An antibody Fv against an exonuclease domain-containing protein from Onchocercidae

The surface this antibody covers on its target, an exonuclease domain-containing protein from Onchocercidae, is mostly helix with an adjoining loop, and it sets aliphatic side chains among arginines. All structures and outcomes here are computed predictions, not laboratory measurements.

Target: MLYYCVTALFLSSALKRDIIGEPFQKVQAEVHKLLSGRIVVGHSLKNDFKVLSLSHTRKMTRDTARYLPFRKLLNVSRTPSLKLLAKQLLGIDIQNGEHDSIIDARVAMRLYVLNRKQWENDVRRFGNR

Starting design: VH: QVQLQQSGPELVRPGVSVKISCKGSGYSLKKAETHWVKQSHAESLEWIGVIAPGLGKINYNQKFKDKATMTVDISSSTAYLELARLTSEDSAIYYCARYMGLEFETMYWGQGTLVTVSS VL: DIVMTQTPKFLLVSAGDKVTITCKASQSVMEFLTWYQQKPGQSPKLLIYYGSNRHTGVPDRFTGSGYGTDFTFTISTVQAEDLAVYFCQQEGDEPYTFGGGTKVEIK

Co-folded model of the target and the binder:
């Protein structure tokens, strides 16, 4: 399975092409093709899918904003920010100025990869939350 | 400017324990995960385990479960590897490595700590 | 444990030659494969992460490819400074095992 953060893929694609102002439909089609049949890893993915007018099945998403064990580790009931997760769970400061979607995607991927065994076991036993 | 500084080489007798330190620079590195790797010779790298204090995670390679103990002092940003009941087979270079830095694309490695077990 | 079979074990090449190293995993590690370079007397240095992504500052002559079980690392035009042992490591499942290494020497 391939892992992508939608925000990272979108911004990375735009930055690498030097084609700012590509039609929305072309960007949407490329993202859809990249995500098809893949597990997507990210933070607050619902917002990204909404902006792109795309859907992706719940069982094929891994959203660090929704992963319950992280909320338990932080002792919070509200949806944690990626900045908070990075600081409290990895000990690093991100978004100390401009947001960098590539760094954000890498942080989300690192949180998933480091917890992947437990996360996938939880999905299998309790469903994707 | 992320750097990992390990403690110096150890020359010890069989049956003794050693404790290797790995200190990271920068305050934000205190909760970063630390991996430990054994290099017995130029072409033999073995993953010992990972400790991630922010996640409450300590996972050992089963091979090292009864040999190695990983701990972290969060206040000093220092990870430790303790090796128990040393034998000549434990003679190796031991590395710490951390996934850290703003890019998260690389693992930074310490300089290594040579452990020599001699009779 | 996932066994990483790395080949070849040794290469003696001339400057300017193409070097190709493969790692095969005993089960899928998806894209979670890293390539390291270890020069004599030094710690390992990460060159390629997630199968194909060059770390910042790594020269373009170093490339990685693959997914699942079969991974390839290439030095397109080897230089004298590339003398090292090269390792793959998988992070698909614990323990995060390494390949047996490839020693590259330059004539």
């Amino acid at each position: 399975m391939l892992y992508y953060c939608v925000t990272a893929l979108f911004l990375s694609s735009a930055l690498k092409r030097d084609i700012i102002g590509e039609p929305f439909q072309k960007v949407q089609a490329e993202v859809h093709k990249l995500l098809s049949g893949r597990i997507v890893v990210g933070h607050s993915l619902k917002n990204d899918f909404k902006v792109l007018s795309l859907s992706h099945t719940r069982k094929m998403t891994r959203d660090t904003a929704r992963y319950l064990p992280f909320r338990k580790l932080l002792n919070v009931s509200r949806t944690p920010s990626l900045k908070l997760l990075a600081k409290q769970l990895l000990g690093i400061d991100i978004q100390n100025g401009e947001h960098d979607s590539i760094i954000d995607a890498r942080v989300a991927m690192r949180l998933y990869v480091l917890n992947r065994k437990q996360w996938e076991n939880d999905v299998r036993r309790f469903g994707n939350r | 400017q992320v750097q990992l500084q390990q403690s110096g080489p150890e020359l010890v007798r069989p049956g003794v324990s050693v404790k290797i330190s790995c200190k990271g620079s920068g305050y934000s590195l205190k909760k970063a995960e630390t991996h430990w790797v054994k290099q017995s010779h130029a072409e033999s790298l073995e993953w010992i385990g990972v400790i991630a204090p922010g996640l409450g995670k300590i996972n050992y390679n089963q091979k090292f479960k009864d040999k190695a103990t990983m701990t972290v002092d969060i206040s000093s940003s220092t990870a430790y590897l303790e090796l128990a009941r040393l034998t000549s087979e434990d003679s190796a270079i031991y590395y710490c490595a951390r996934y850290m830095g703003l890019e998260f694309e690389t693992m930074y490695w310490g300089q290594g700590t040579l452990v020599t077990v001699s009779s | 444990d996932i066994v990483m079979t790395q080949t070849p074990k040794f290469l003696l090449v001339s400057a300017g030659d193409k070097v190709t190293i493969t790692c095969k995993a005993s089960q899928s590690v998806m894209e979670f494969l890293t390539w390291y370079q270890q020069k004599p007397g030094q710690s390992p240095k990460l060159l390629i992460y997630y199968g194909s992504n060059r770390h910042t500052g790594v020269p373009d002559r170093f490339t990685g490819s693959g997914y699942g079980t079969d991974f390839t690392f290439t030095i397109s035009t080897v230089q004298a400074e590339d003398l090292a042992v090269y390792f793959c490591q998988q992070e698909g499942d614990e323990p995060y095992t390494f390949g047996g290494g490839t020693k590259v020497e330059i004539k």

Numbering is sequential along each chain. Binder residues are marked VH or VL, and unmarked residues are the target's. Each candidate is compared with the parent, the best design so far.

The first candidate combines VH Y99F, at a ring resting against Arg110, with VL F32Y, at one touching Met109, Val113 and Arg116. It is predicted to be a better binder and becomes the parent. The pose shifts: VH Phe99 stays on Arg110, VL Tyr32 keeps only Met109, and VH Asn59 takes over a hydrogen bond to the Leu114 backbone. The gain may come from this reseating, but neither edit is isolated.

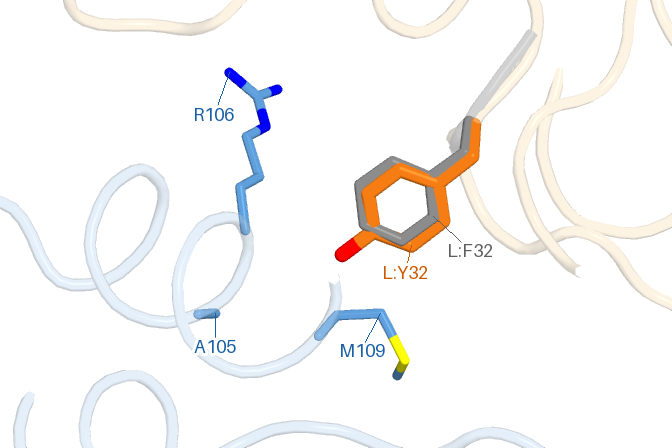
VL F32Y is shown near Arg106 and Met109, with the old side chain gray, the new one orange and target residues blue. Here and below, any dashes link polar atoms that lie close in one sampled model; the text goes by what most predictions agree on, which may be fewer bonds.

VH L102F changes a leucine lying against Asp93, while VL D93S removes a salt bridge to Arg116. Should they be adopted, the target is expected to be held far more weakly. The candidate cannot be placed reliably, so the lost charge pair is only a possible cause.

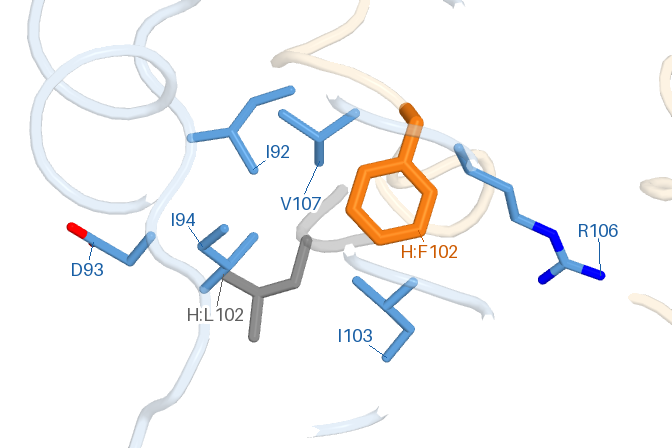
VH L102F is shown near Ile92, Asp93 and Arg106.

VH G54Y enlarges a glycine that grazes Gln88 and Leu89, and VL E91Q neutralizes a salt-bridge partner of Arg110. They leave the predicted hold far looser than the parent's. In a shifted pose, VH Tyr54 meets Leu89 and VL Gln91 only brushes Val113. Either the missing charge or the bulky ring could be responsible.

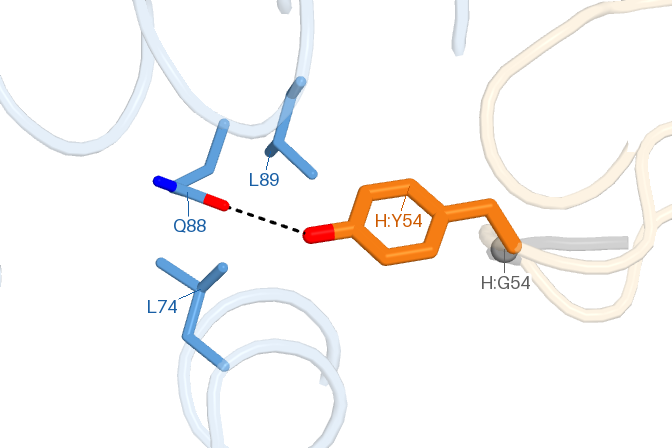
VH G54Y is shown beside Gln88 and Leu89.

Next come VH K57H, at a lysine against Asn115, and VL S28V, at a serine with no lasting contact. The computed effect is a far looser hold. No dependable pose emerges to explain it.

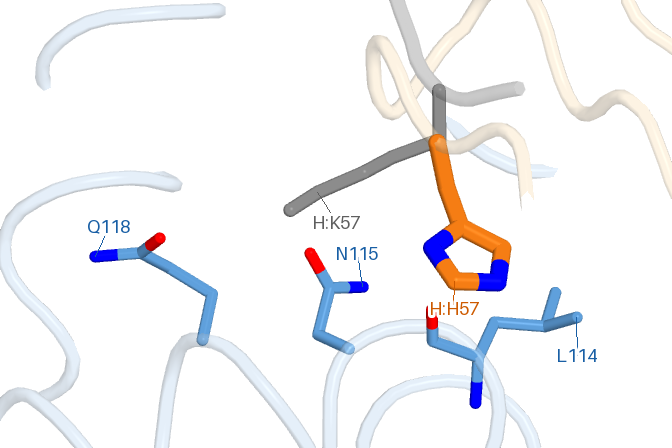
VH K57H is shown with Leu114, Asn115 and Gln118.

VL E31I and VL E91K replace the acids paired with Arg106 and Arg110, alongside VL Y96R at a Val113 contact and VH G54S near Leu89. The prediction is a far worse binder, with no settled placement. Removing two acids and adding two bases probably sets up repulsion from this arginine-rich surface.

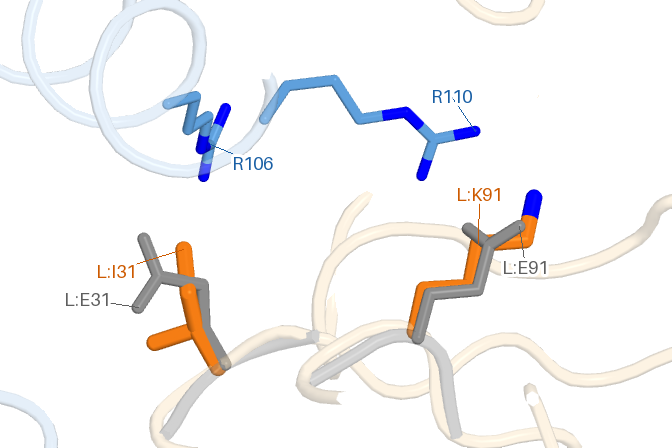
VL E31I and VL E91K are shown with Arg106 and Arg110.

VH F99L and VL Y96A remove rings from Arg110 and Val113, VL D93F removes the acid paired with Arg116, and VL S28F alters a position without steady contact. With these adopted, the modelled target would be held far more weakly. The pose is uncertain, though losing the Arg116 salt bridge is again a plausible cause.

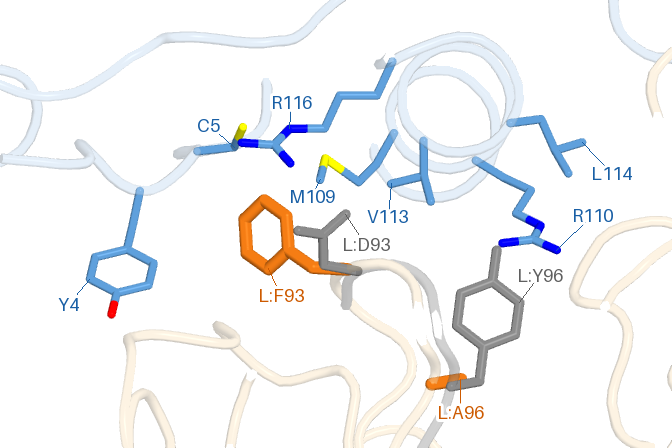
VL D93F and VL Y96A are shown near Val113 and Arg116.

VH A32W enlarges an alanine that skims Leu90, and VH F99G strips the ring from Arg110. The pair leaves the computed hold far looser. No trustworthy pose results; perhaps tryptophan finds too little room.

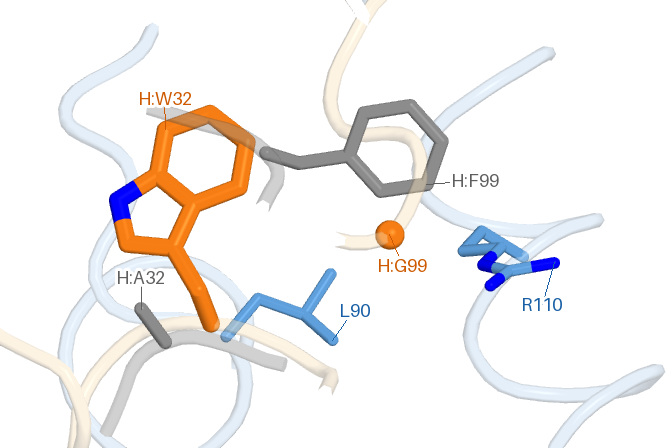
VH A32W and VH F99G are shown with Leu90 and Arg110.

VH F99G returns with VL Y96G, deleting the rings against Arg110 and Val113. The predicted effect is a hold about as tight as before, and the parent stays. Neither glycine makes steady contact, but VL Glu94 reaches Val113, perhaps compensating. Both rings seem dispensable here, which casts suspicion on VH A32W in the preceding candidate.

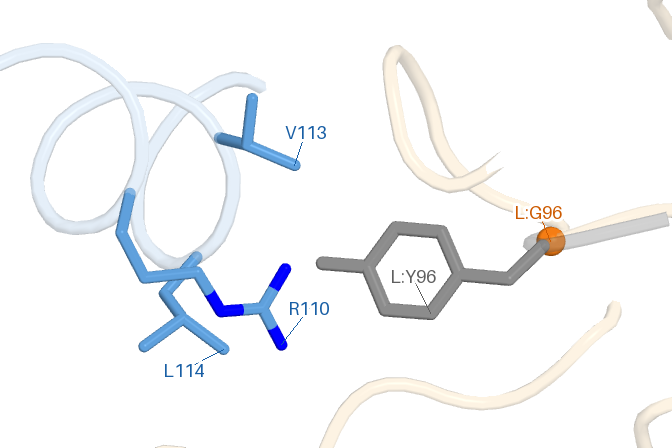
VL Y96G is shown near Arg110, Val113 and Leu114.

VH L29I alters a residue with no persistent contact, and VH G101I a glycine just reaching Ile92. The change is predicted to be roughly neutral and is not kept. VH Ile101 nestles among Leu90, Ile92, Arg106 and Arg110, but VH Lys31 loses its hydrogen bonds to Gln88, so gain and loss may cancel.

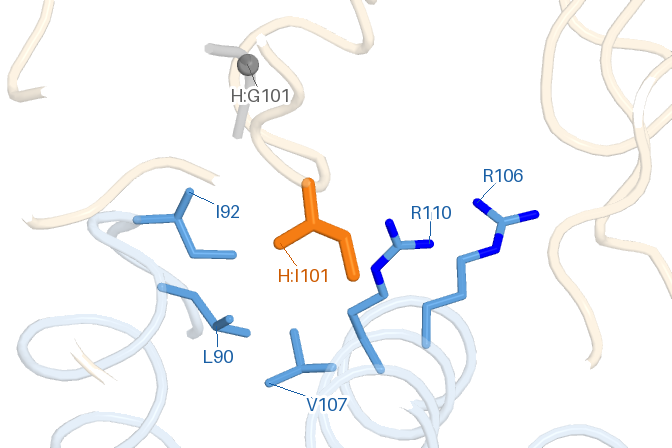
VH G101I is shown among Leu90, Ile92, Arg106 and Arg110.

VH K31A, G101R, L102M and F104N replace, respectively, a hydrogen-bond partner of Gln88, the glycine near Ile92, the leucine on Asp93, and a ring against Ile92, Arg106, Val107 and Arg110. Should they be adopted, a far weaker hold is expected. VH Ala31 makes a backbone hydrogen bond with Gly91, but VH Met102 and VH Asn104 disengage, and VH Arg101 touches Ile92 while bringing like charge near Arg110. Repulsion and lost hydrophobic packing may both contribute.

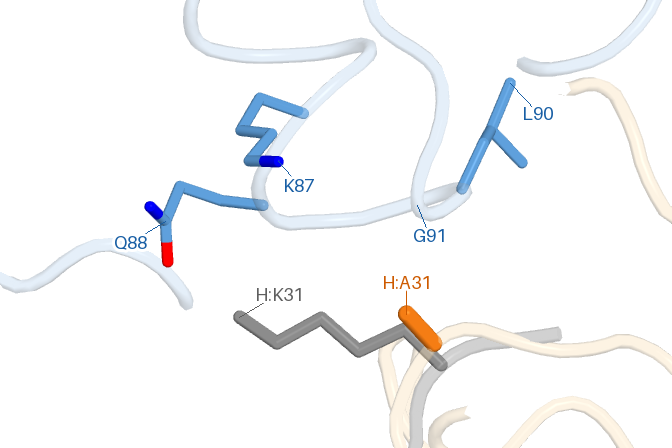
VH K31A is shown near Gln88 and Gly91.

VL Y32F reverts the tyrosine on Met109, and VL E94D shortens an acid that brushes Val113 and Leu114. They leave the modelled hold looser than the parent's. VL Phe32 moves to Val113 and Arg116, and VL Asp94 pairs with Lys117, but the shifted pose loses the VL Glu31 salt bridge to Arg106 and the VH Asn59 bond to Leu114. This suggests, without proving, that VL Tyr32 supports the more favorable pose.

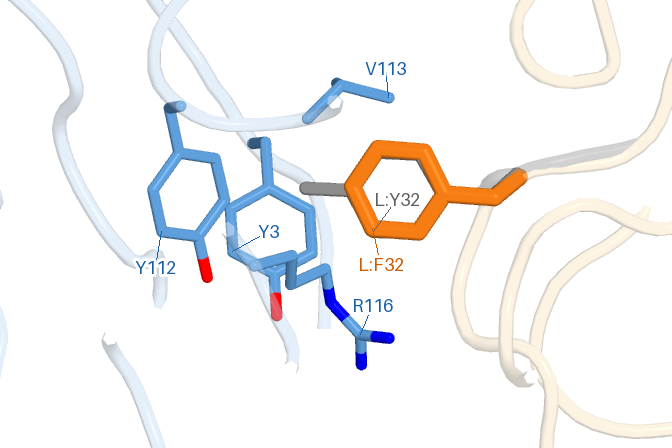
VL Y32F is shown near Val113 and Arg116.

VH N59S and VL G92D alter hydrogen-bond partners of Leu114 and Tyr4, while VH F104S and VL Y50M remove rings from the Ile92–Val107 patch and from Arg106. The computed effect is a far looser hold. Lost aromatic packing may matter, but there is no reliable pose to confirm it.

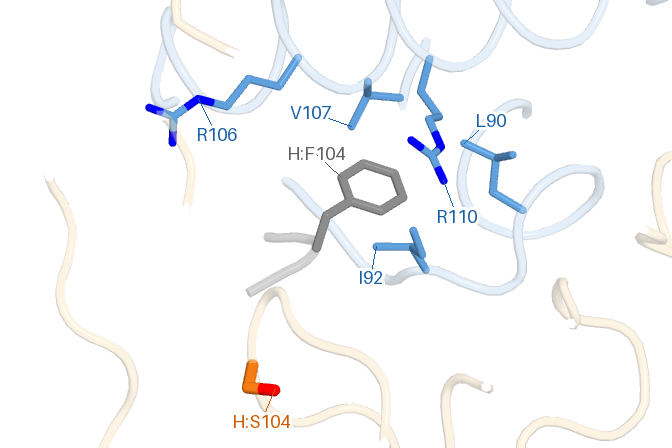
VH F104S is shown with Ile92, Arg106, Val107 and Arg110.

VH L102V shortens the leucine on Asp93, and VL G92L replaces a glycine whose backbone bonds to Tyr4. The candidate is a better predicted binder and becomes the parent. VH Val102 now sits against Arg106 and Val107, while VH Phe104 leaves Ile92 and Val107, and VL Leu92 makes only glancing contacts. The compact valine may fit the helix better, though the edits are not separated.

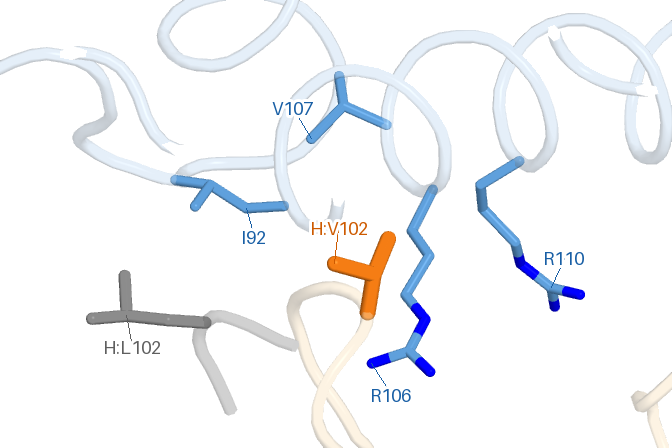
VH L102V is shown near Arg106 and Val107.

VH E103Y replaces an acid that touches Ile103 and pairs with Arg106, and VH G54A adds a methyl near Leu89. VH M107L and VL H55Q change residues without steady contacts. With these adopted, the target is predicted to be held more tightly, and all are kept. VH Tyr103 lies against Ile92 and Ile103 and hydrogen-bonds to the Asp93 backbone, VH Ala54 meets Leu89, and VL Glu31 pairs with Arg106. The benefit plausibly comes from covering more hydrophobic surface while Arg106 still has an acidic partner.

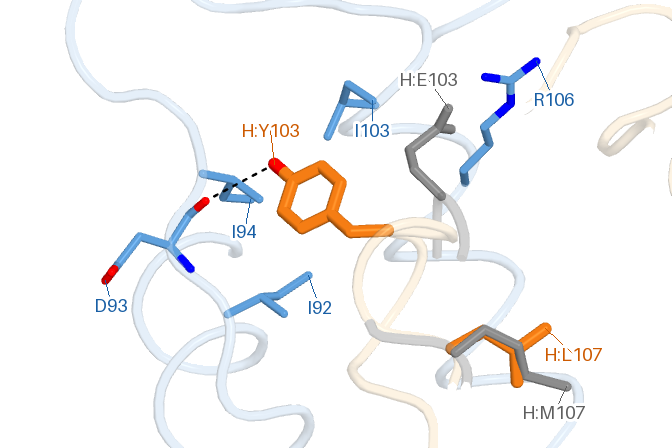
VH E103Y and VH M107L are shown with Ile92, Asp93, Ile103 and Arg106.

The best design carries VH G54A, Y99F, L102V, E103Y and M107L with VL F32Y, H55Q and G92L. It is predicted to bind far better than the start, with a confidently modelled interface.

Final design: VH: QVQLQQSGPELVRPGVSVKISCKGSGYSLKKAETHWVKQSHAESLEWIGVIAPALGKINYNQKFKDKATMTVDISSSTAYLELARLTSEDSAIYYCARFMGVYFETLYWGQGTLVTVSS VL: DIVMTQTPKFLLVSAGDKVTITCKASQSVMEYLTWYQQKPGQSPKLLIYYGSNRQTGVPDRFTGSGYGTDFTFTISTVQAEDLAVYFCQQELDEPYTFGGGTKVEIK

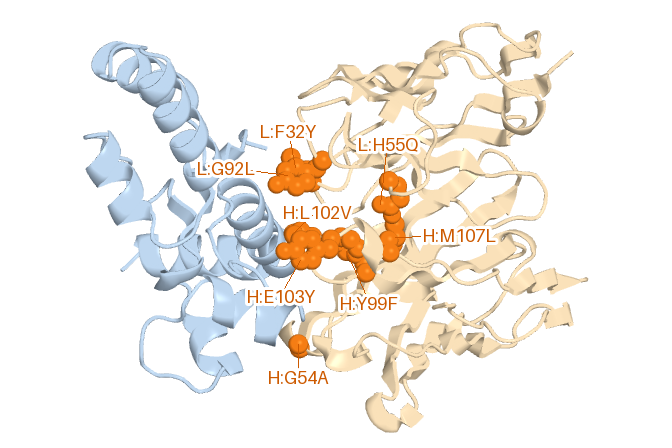
The final complex is shown with the target pale blue, the binder pale orange and side chains that differ from the start as orange spheres.

The predictions favor acids facing the target's arginines: VH Glu33 at Arg110, VL Glu31 at Arg106 and VL Asp93 at Arg116. Around these they favor fitted nonpolar contacts, with VH Ala54 and VH Leu55 on Leu89, VH Val102 on Val107, VH Tyr103 across Ile92 and Ile103, and VL Tyr32 on Met109. Polar VH Lys31, Lys57 and Asn59 add hydrogen bonds.

Since edits came in groups, the cautions are inferences. The predictions disfavor positive charge near Arg110, removal of the acids at VL 91 and 93, and large rings at VH 32 and 54. Small polar residues at VH 104 also accompany large losses, although neither VH Phe104 nor VL Glu91 is among the final design's contacts.